# Antibody Fv variants against a Pseudomonas RelE/ParE family toxin

Target, a Pseudomonas type II toxin-antitoxin system RelE/ParE family toxin: MRQVLFSALARDDLLQVARFIALDNPERARTFVGELRMQCARLIEQPNLGVSRDDCAKGLRMLPHGRYLIFYCLADDEIKVERVLHSARDIGRLFEKNSIDH

Starting Fv: VH: EVQLVQSGAEVKKPGESLKISCKGSGYVFTLFEIGWVRQMPGKGLEWMGIIYPGDSDTRYSPSFQGQVTISADKSITTAYLQWSSLKASDTAMYYCARVGPEKMYGYWGQGTLVTVSS VL: DIVMTQTPLSSPVTLGQPASISCRSSQSLVTSYLSTYLSWLQQRPGQPPRLLIYDVSYRASGVPDRFSGSGAGTDFTLKISRVEAEDVGVYYCMQDVEYPPTFGGGTKVEIK

Here is the predicted structure of the unmutated complex.
């Protein structure tokens, strides 16, 4: 059976999402992170649910939820969630080999 | 239904090794962490450490670092707590717990009693 | 490590009367977020711990509304508005704001 797992960066991303939302609404932070986890669980049965983002990195797929984007890859029997990022971020730069903050 | 089922009680002598288990079911195992908690006879709860089964990323309480090994096998949805050389002071009840979003310890195993005596 | 100090150590209570359990941390648990990872656990005789309250004041699923949590900074309180026979056990506060997570020493609630 296919498994879904989080990268270390994705686990930190989820914590940061919760902390950001909790600045105004701690109950919504908890429920929203739960929703993100449930979207990731859907990929077990529907691994191609997200759209291709080969433009950002080969094999990358993206599944939106609210204002956040779940980035994941498929490999054999594993779905690895690589990042969970706010849609306003410069996504292309985050997957560049030599990205430099400005 | 979410369940954490631990291995049975153990009676050991000092110096022996031991590995106890915590099997998760009713949820996607790799979406959550597993924590371990000790309770010595008649005493309170002590946090031992935590593991993310997806990649085996593990952290220990400073009090338990080097004293135990926490591990997991995601293919059989099981976490482990292990001693290479038991001491009489390891006599305790050991609990596993699923650690959810925002550090919720919402589900607990039934406990494994470990008795270490000569 | 953050030390969590609970009072009282033992709380004998008449059935139907309130109980109040205090938990004090050795340093402030204030964060830049509204969430404070302070929980209350119940351990009935011979049973594993059970989550009652998370994030200071939110009841876990299936927990009766006679249980309430409150507090901020260094001072936190668990209240049982009307103690029932099934509430007998030991109650622990737990912080997971600073590594490592730590528990209070426990408060035994019993019927007198």
């Amino acid at each position: 059976m296919r498994q879904v797992l989080f990268s270390a960066l994705a686990r930190d991303d989820l914590l940061q999402v919760a902390r950001f939302i909790a600045l105004d609404n701690p109950e919504r932070a908890r429920t929203f992170v739960g929703e993100l986890r449930m979207q990731c669980a859907r990929l077990i049965e529907q691994p191609n649910l997200g759209v291709s983002r080969d433009d950002c990195a080969k094999g990358l797929r993206m599944l939106p939820h609210g204002r956040y984007l779940i980035f994941y890859c498929l490999a054999d029997d594993e779905i690895k969630v690589e990042r969970v990022l706010h849609s306003a971020r410069d996504i292309g730069r985050l997957f560049e080999k030599n990205s430099i903050d400005h | 239904e979410v369940q954490l089922v631990q291995s049975g009680a153990e009676v050991k002598k000092p110096g022996e090794s031991l590995k106890i288990s915590c099997k998760g079911s009713g949820y996607v195992f790799t979406l959550f962490e597993i924590g371990w908690v000790r309770q010595m006879p008649g005493k309170g709860l002590e946090w031992m450490g935590i593991i993310y089964p997806g990649d085996s990323d593990t952290r220990y309480s400073p009090s338990f670092q080097g004293q135990v090994t926490i591990s997991a096998d995601k293919s059989i949805t099981t976490a482990y707590l292990q001693w290479s050389s038991l001491k009489a002071s390891d006599t305790a009840m050991y609990y596993c717990a699923r650690v959810g979003p925002e550090k919720m310890y919402g589900y607990w195993g039934q406990g494994t009693l470990v008795t270490v005596s000569s | 490590d953050i030390v969590m100090t609970q009072t009282p150590l033992s709380s004998p209570v008449t059935l139907g009367q309130p109980a109040s359990i205090s938990c004090r941390s050795s340093q402030s648990l204030v964060t830049s977020y509204l969430s404070t990872y302070l929980s209350w656990l119940q351990q009935r005789p011979g049973q594993p711990p059970r989550l009652l309250i998370y994030d200071v004041s939110y009841r876990a699923s299936g927990v009766p509304d006679r249980f309430s949590g409150s507090g901020a900074g260094t001072d936190f309180t668990l209240k049982i508005s009307r103690v029932e026979a099934e509430d007998v056990g030991v109650y622990y506060c737990m912080q997971d704001v600073e590594y490592p997570p730590t528990f209070g020493g426990g408060t035994k609630v019993e019927i007198k």

All structures and binding effects here were computed, and none was measured. Antibody residues carry H: (heavy) or L: (light) and are numbered sequentially along each chain. Unprefixed residues belong to the target.

The site combined strand residues, including Val4, Phe6 and Glu78, with a helical surface where Arg11, Arg19, Arg30 and Arg37 lay among nonpolar side chains. Initially, CDR-H1 and CDR-H2 met the region around Phe6 and Arg11, while CDR-H3 and the light chain rested against the helices. Each round was compared with the working design, the best variant up to that point.

## Round 1

The substitution was L:tyrosine 58 to lysine, in CDR-L2, where the tyrosine grazed Pro26. Predicted affinity fell sharply, and the starting Fv remained the working design. The variant could not be placed reliably on the target. An added positive charge may have been unwelcome near this arginine-rich surface.

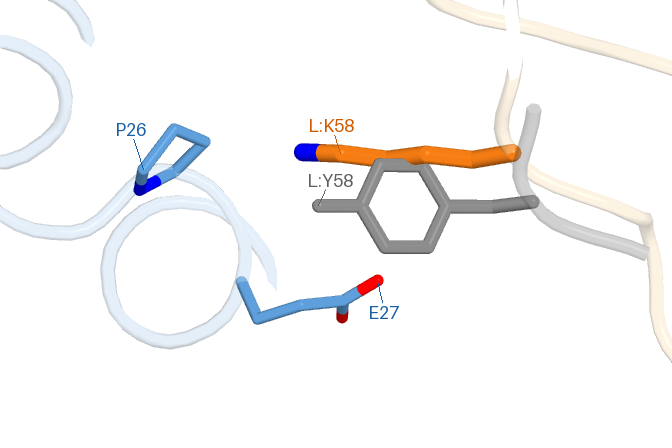
L:tyrosine 58 to lysine beside Pro26 and Glu27, with the old side chain gray, the new one orange and target residues blue. Here and below, any dashes link polar atoms that lie close in one sampled model; the discussion ignores those that don't recur across predictions.

## Round 2

In CDR-L1, L:leucine 34 to phenylalanine replaced a side chain that lay against Ala22 and Leu23. The change was predicted to impair binding and was dropped. The ring reached Ala22 but not Leu23, and a salt bridge appeared elsewhere between H:Glu33 and Arg11. Branched leucine probably fitted this nonpolar patch better than a larger, flat ring.

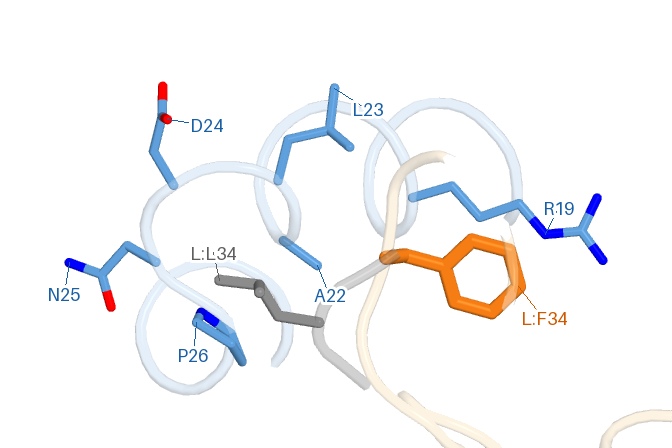
L:leucine 34 to phenylalanine, with Arg19, Ala22, Leu23 and Pro26 nearby.

## Round 3

H:phenylalanine 32 to glutamate altered a CDR-H1 residue in marginal contact with Arg37. Predicted affinity held about level, so phenylalanine stayed. The glutamate lay along Arg37 and formed a salt bridge with it, while H:Glu33 paired with Arg11. The cost of stripping water from these charges may have offset their attraction.

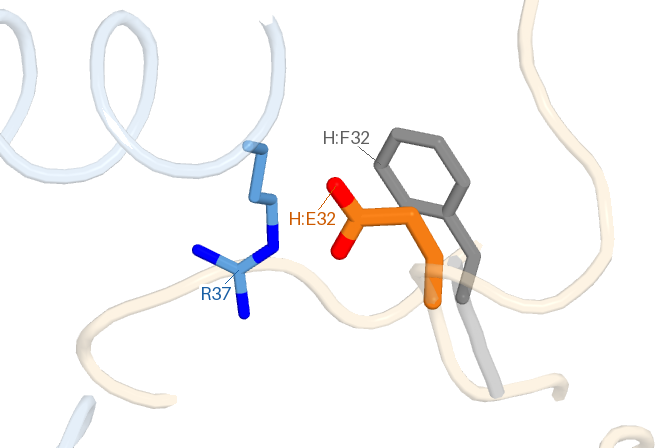
H:phenylalanine 32 to glutamate next to Arg37.

## Round 4

This round tested H:leucine 31 to aspartate in CDR-H1. The leucine rested on Phe6, and a backbone hydrogen bond linked it to Arg37. The substitution was predicted to destabilize the complex severely and was set aside. No dependable binding arrangement emerged. A short, charged side chain was probably a poor replacement for nonpolar cover over the Phe6 ring.

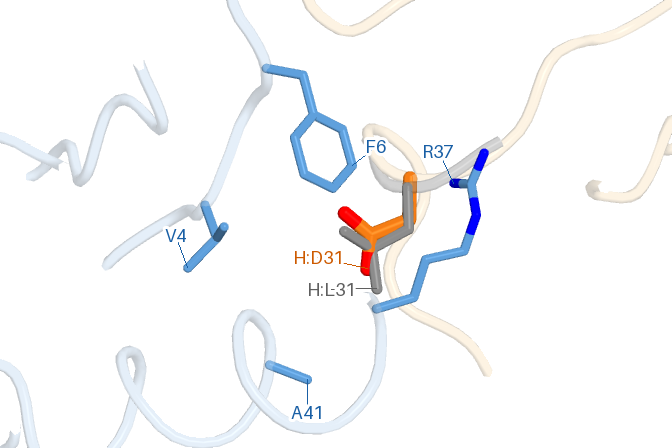
H:leucine 31 to aspartate, overlaid on the earlier pose with Val4, Phe6, Arg37 and Ala41.

## Round 5

H:leucine 31 to tyrosine placed an aromatic ring at the same contact with Phe6 and Arg37. It was expected to reduce affinity greatly, and leucine was retained. The model gave no trustworthy pose for this variant either. Together with the aspartate result, this suggested a snug nonpolar site with little tolerance for charge or extra bulk.

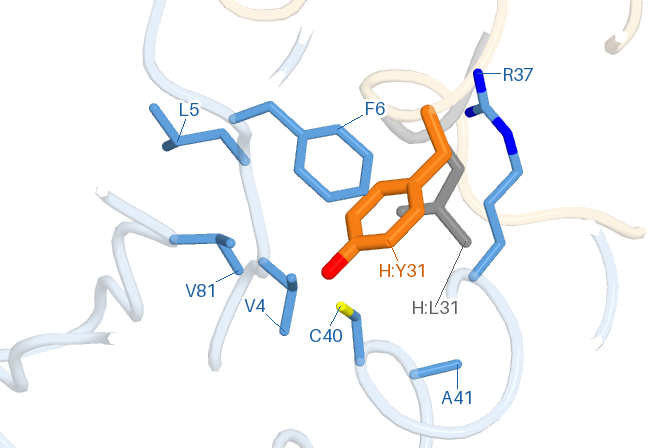
H:leucine 31 to tyrosine, superimposed on the earlier pose among Val4, Phe6, Arg37, Cys40 and Val81.

## Round 6

L:tyrosine 58 to tryptophan enlarged the ring that brushed Pro26. Predicted binding was essentially unchanged, and the working design kept tyrosine. The tryptophan leaned on Glu27. This position apparently had room for a larger neutral group but gained little from it.

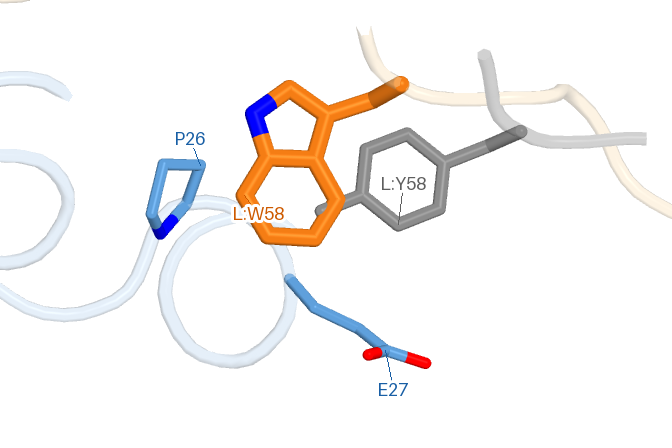
L:tyrosine 58 to tryptophan near Pro26 and Glu27.

## Round 7

L:serine 32 to glutamate added a charge at a CDR-L1 position with no persistent target contact. The effect on predicted affinity was negligible, and the substitution was not kept. The glutamate only skimmed Leu23 and found no arginine partner, which probably explained why its charge brought no benefit.

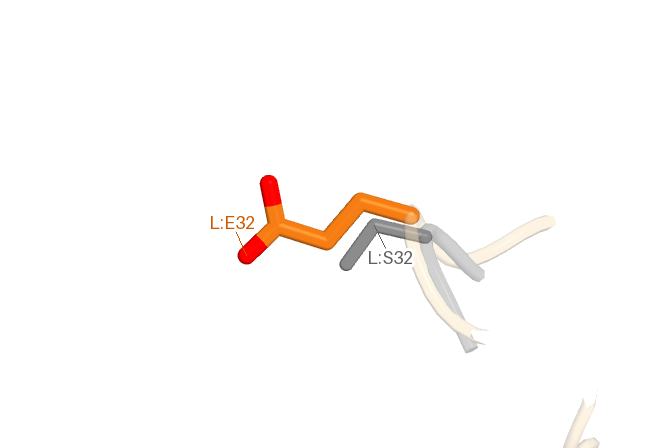
L:serine 32 to glutamate, with no target residue close enough to show.

## Round 8

At the neighboring position, L:tyrosine 33 to leucine removed a ring that lay against Arg19. Predicted affinity fell steeply, leaving the working design as it was. With no reliable pose, the cause remained uncertain. Tyrosine offers a polar group as well as a ring, and a purely aliphatic replacement may have suited the surroundings of Arg19 poorly.

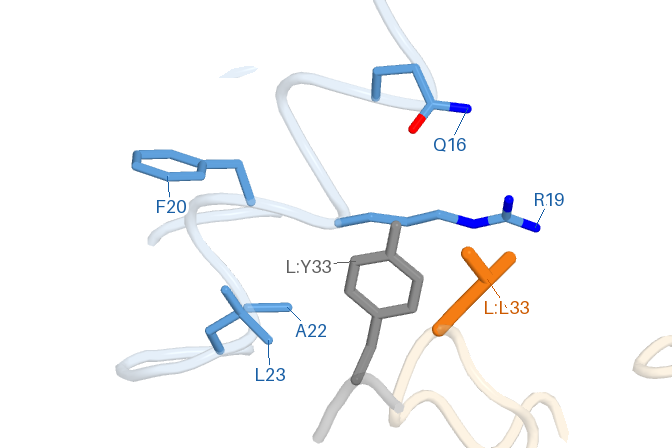
L:tyrosine 33 to leucine, laid onto the earlier pose beside Gln16, Arg19, Phe20 and Leu23.

## Round 9

In CDR-H3, H:glutamate 102 to leucine replaced an acid that touched Ala18 and had no salt bridge. The substitution was predicted to improve binding and entered the working design.

Leucine settled against Pro26, Ala29 and Arg30. Around it, H:Pro101 traded contact with Arg37 for Arg30, and L:Asp55 met Pro26. The likely gain came from covering a largely nonpolar patch with a matching side chain, without burying an unpaired charge.

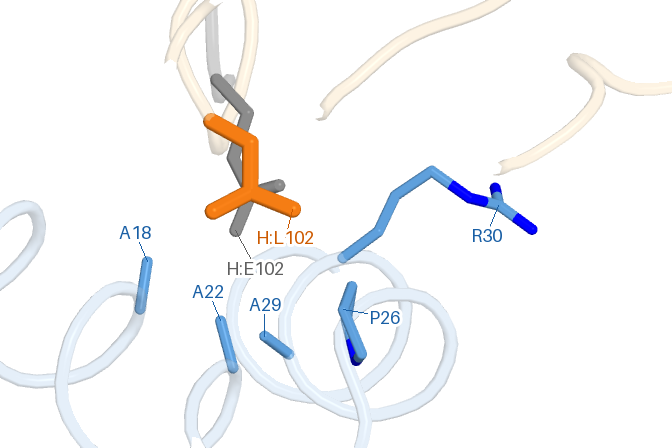
H:glutamate 102 to leucine among Ala18, Ala22, Pro26, Ala29 and Arg30.

## Round 10

H:methionine 104 to glutamate changed a CDR-H3 residue that lay along Arg30. Predicted affinity rose, and the glutamate was carried forward. It preserved the packing and added a salt bridge to Arg30, although L:Tyr54 lost a hydrogen bond to that arginine. The charge pair probably outweighed the loss.

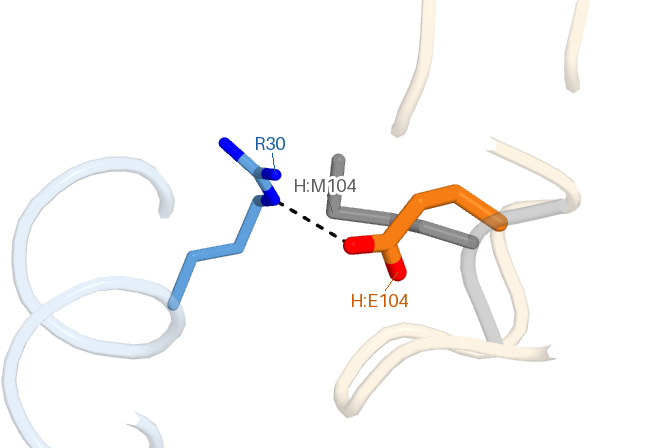
H:methionine 104 to glutamate beside Arg30.

## Round 11

H:aspartate 57 to glycine removed a CDR-H2 side chain that formed a salt bridge with Arg11. This was predicted to destabilize the complex, so aspartate stayed. Glycine made no lasting contact. The bridge from H:Glu104 to Arg30 also disappeared, while L:Tyr54 regained its hydrogen bond there. Lost charge pairing was the likely cause, perhaps compounded by a looser loop.

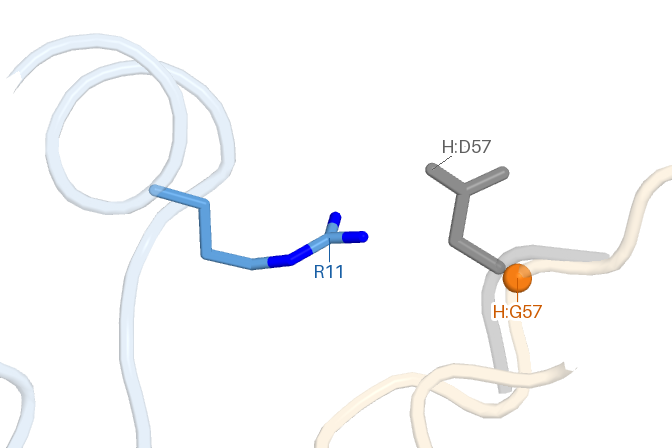
H:aspartate 57 to glycine, shown with Arg11.

## Round 12

The next substitution was L:tyrosine 33 to asparagine. In the current working design, this tyrosine rested on Leu23. The change was expected to enhance affinity and was adopted.

Asparagine only grazed Leu23, so the contacts did not explain the gain. The contrast with leucine in round 8 hinted that polarity mattered more than size here, although the two were tested with different CDR-H3 sequences.

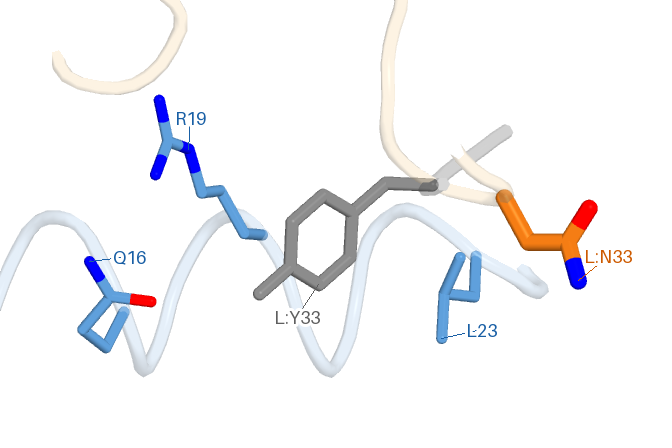
L:tyrosine 33 to asparagine near Gln16, Arg19 and Leu23.

## Round 13

In CDR-L2, L:aspartate 55 to tryptophan replaced a small acid in contact with Pro26. It was predicted to stabilize the complex and joined the working design.

The indole covered both Ala22 and Pro26. L:Asn33 and L:Ser35 came against Arg19 as L:Tyr37 left it, and H:Pro101 lost contact with Arg30. A broad ring probably complemented the small nonpolar target residues better than a carboxylate had.

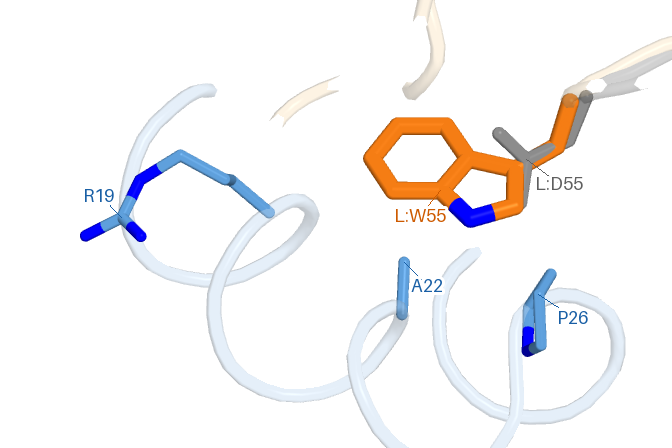
L:aspartate 55 to tryptophan with Arg19, Ala22 and Pro26.

## Round 14

H:proline 101 to methionine changed the CDR-H3 residue seated on Val33. Predicted affinity fell by a large margin, and proline was retained.

Methionine reached Phe6 and Leu14 as well as Val33, and contacts appeared elsewhere with Leu5, Arg11 and Arg30. However, H:Leu102 lost Ala18 and Ala22, and the backbone hydrogen bond between H:Leu31 and Arg37 disappeared. Rigid proline may have held the loop in a shape worth more than the added contacts.

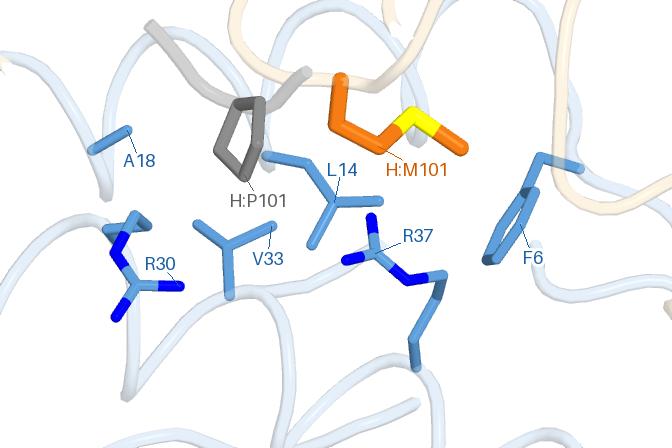
H:proline 101 to methionine among Phe6, Leu14, Ala18, Val33 and Arg37.

## Round 15

L:tyrosine 58 to threonine shortened a side chain that by now lay against both Pro26 and Glu27. Predicted affinity scarcely moved, and the working design was unchanged. Threonine kept the Pro26 contact, L:Trp55 gained a hydrogen bond to the Ala22 backbone, and H:Pro101 touched Arg30 again. The ring seemed dispensable, which supported charge as the problem with lysine in round 1.

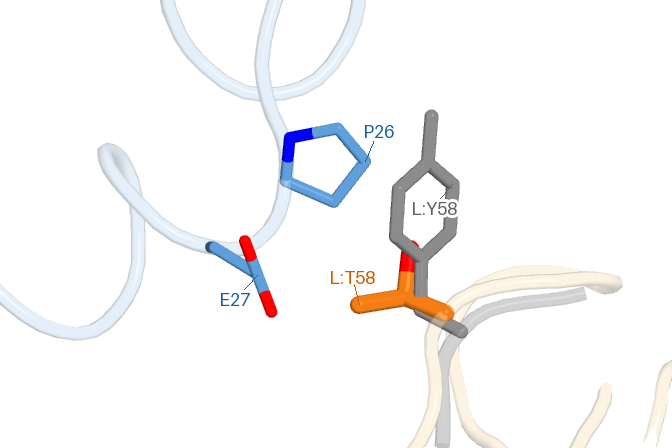
L:tyrosine 58 to threonine beside Pro26 and Glu27.

## Round 16

H:tyrosine 52 to phenylalanine removed a hydroxyl from CDR-H2. The tyrosine lay against Phe6 and Arg11 and hydrogen-bonded to the Phe6 backbone. The substitution was expected to reduce affinity and was not kept.

The ring contacts survived, but the hydrogen bond did not. Arg11 exchanged its salt bridge with H:Glu33 for one with H:Asp55, and H:Leu31 and H:Asp57 gained packing. These adjustments apparently could not make up for the missing backbone anchor.

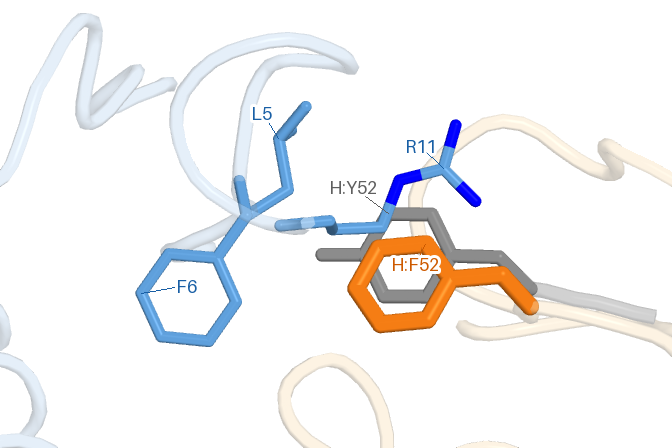
H:tyrosine 52 to phenylalanine with Leu5, Phe6 and Arg11.

## Round 17

H:glutamate 33 to aspartate shortened a CDR-H1 acid paired with Arg11. The change was predicted to be about neutral for binding, and glutamate stayed. Aspartate maintained the salt bridge, suggesting that either length could bring the charge within reach.

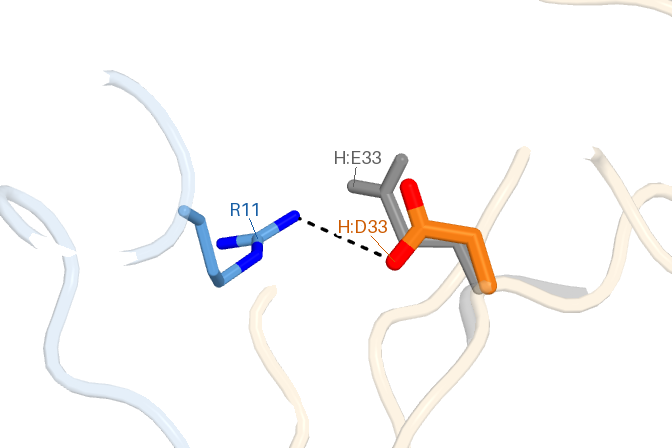
H:glutamate 33 to aspartate next to Arg11.

## Round 18

H:tyrosine 52 to leucine removed both the ring that met Phe6 and Arg11 and the hydroxyl bonded to the Phe6 backbone. It was predicted to impair binding severely and was discarded. No convincing placement on the target was found. Since phenylalanine had cost less, the flat ring probably contributed in addition to the hydroxyl.

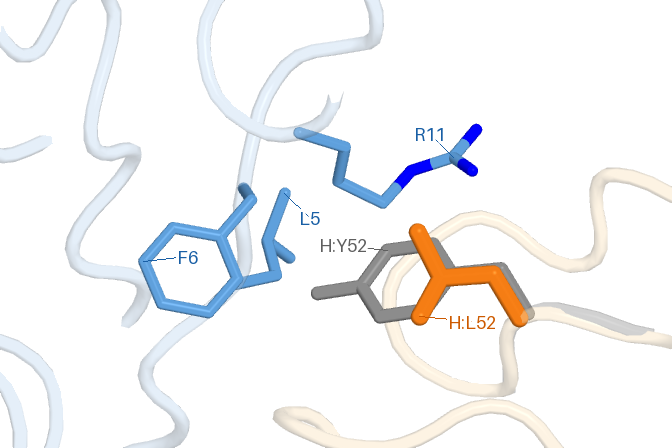
H:tyrosine 52 to leucine, overlaid on the earlier pose with Leu5, Phe6 and Arg11.

## The final design

The highest-ranked variant was the working design from round 13: VH: EVQLVQSGAEVKKPGESLKISCKGSGYVFTLFEIGWVRQMPGKGLEWMGIIYPGDSDTRYSPSFQGQVTISADKSITTAYLQWSSLKASDTAMYYCARVGPLKEYGYWGQGTLVTVSS VL: DIVMTQTPLSSPVTLGQPASISCRSSQSLVTSNLSTYLSWLQQRPGQPPRLLIYWVSYRASGVPDRFSGSGAGTDFTLKISRVEAEDVGVYYCMQDVEYPPTFGGGTKVEIK

It carried H:glutamate 102 to leucine, H:methionine 104 to glutamate, L:tyrosine 33 to asparagine and L:aspartate 55 to tryptophan. Its predicted binding was far better than that of the starting Fv, and its interface was modelled with confidence.

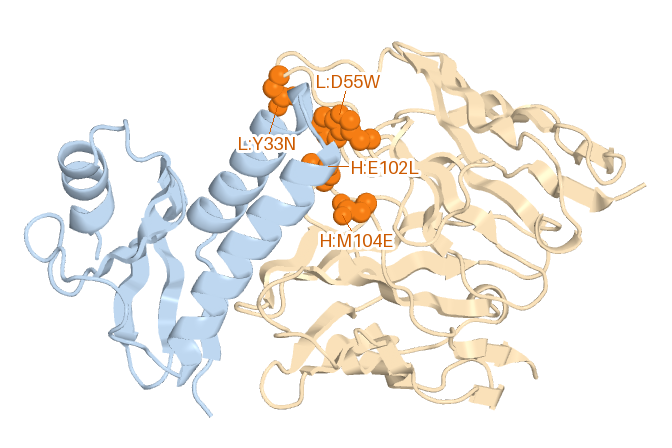
The final complex, with the target pale blue, the Fv pale orange and side chains that differ from the start as orange spheres.

## What this target wants from a binder

Around Phe6, the predictions favored a medium-sized nonpolar side chain, H:Leu31, and an aromatic ring with a hydroxyl for the target backbone, H:Tyr52. H:Val28, H:Thr30 and H:Lys74 also made contacts but were not varied.

On the helical patch around Ala22, Pro26 and Ala29, they favored nonpolar cover from H:Leu102 and L:Trp55 over acids, with H:Pro101 kept against Val33. Acids were preferred at H:Asp57 and H:Glu104, which paired with Arg11 and Arg30, and either acid served at H:33. Pairing H:32 with Arg37 brought no net gain. Near Arg19, small, polar L:Asn33 was favored.

The predictions argued against aspartate or tyrosine at H:31, losing the hydroxyl or ring at H:52, glycine at H:57 and methionine at H:101. In the light chain, they disfavored leucine at L:33, phenylalanine at L:34 and lysine at L:58, a position that accepted both large and small neutral side chains.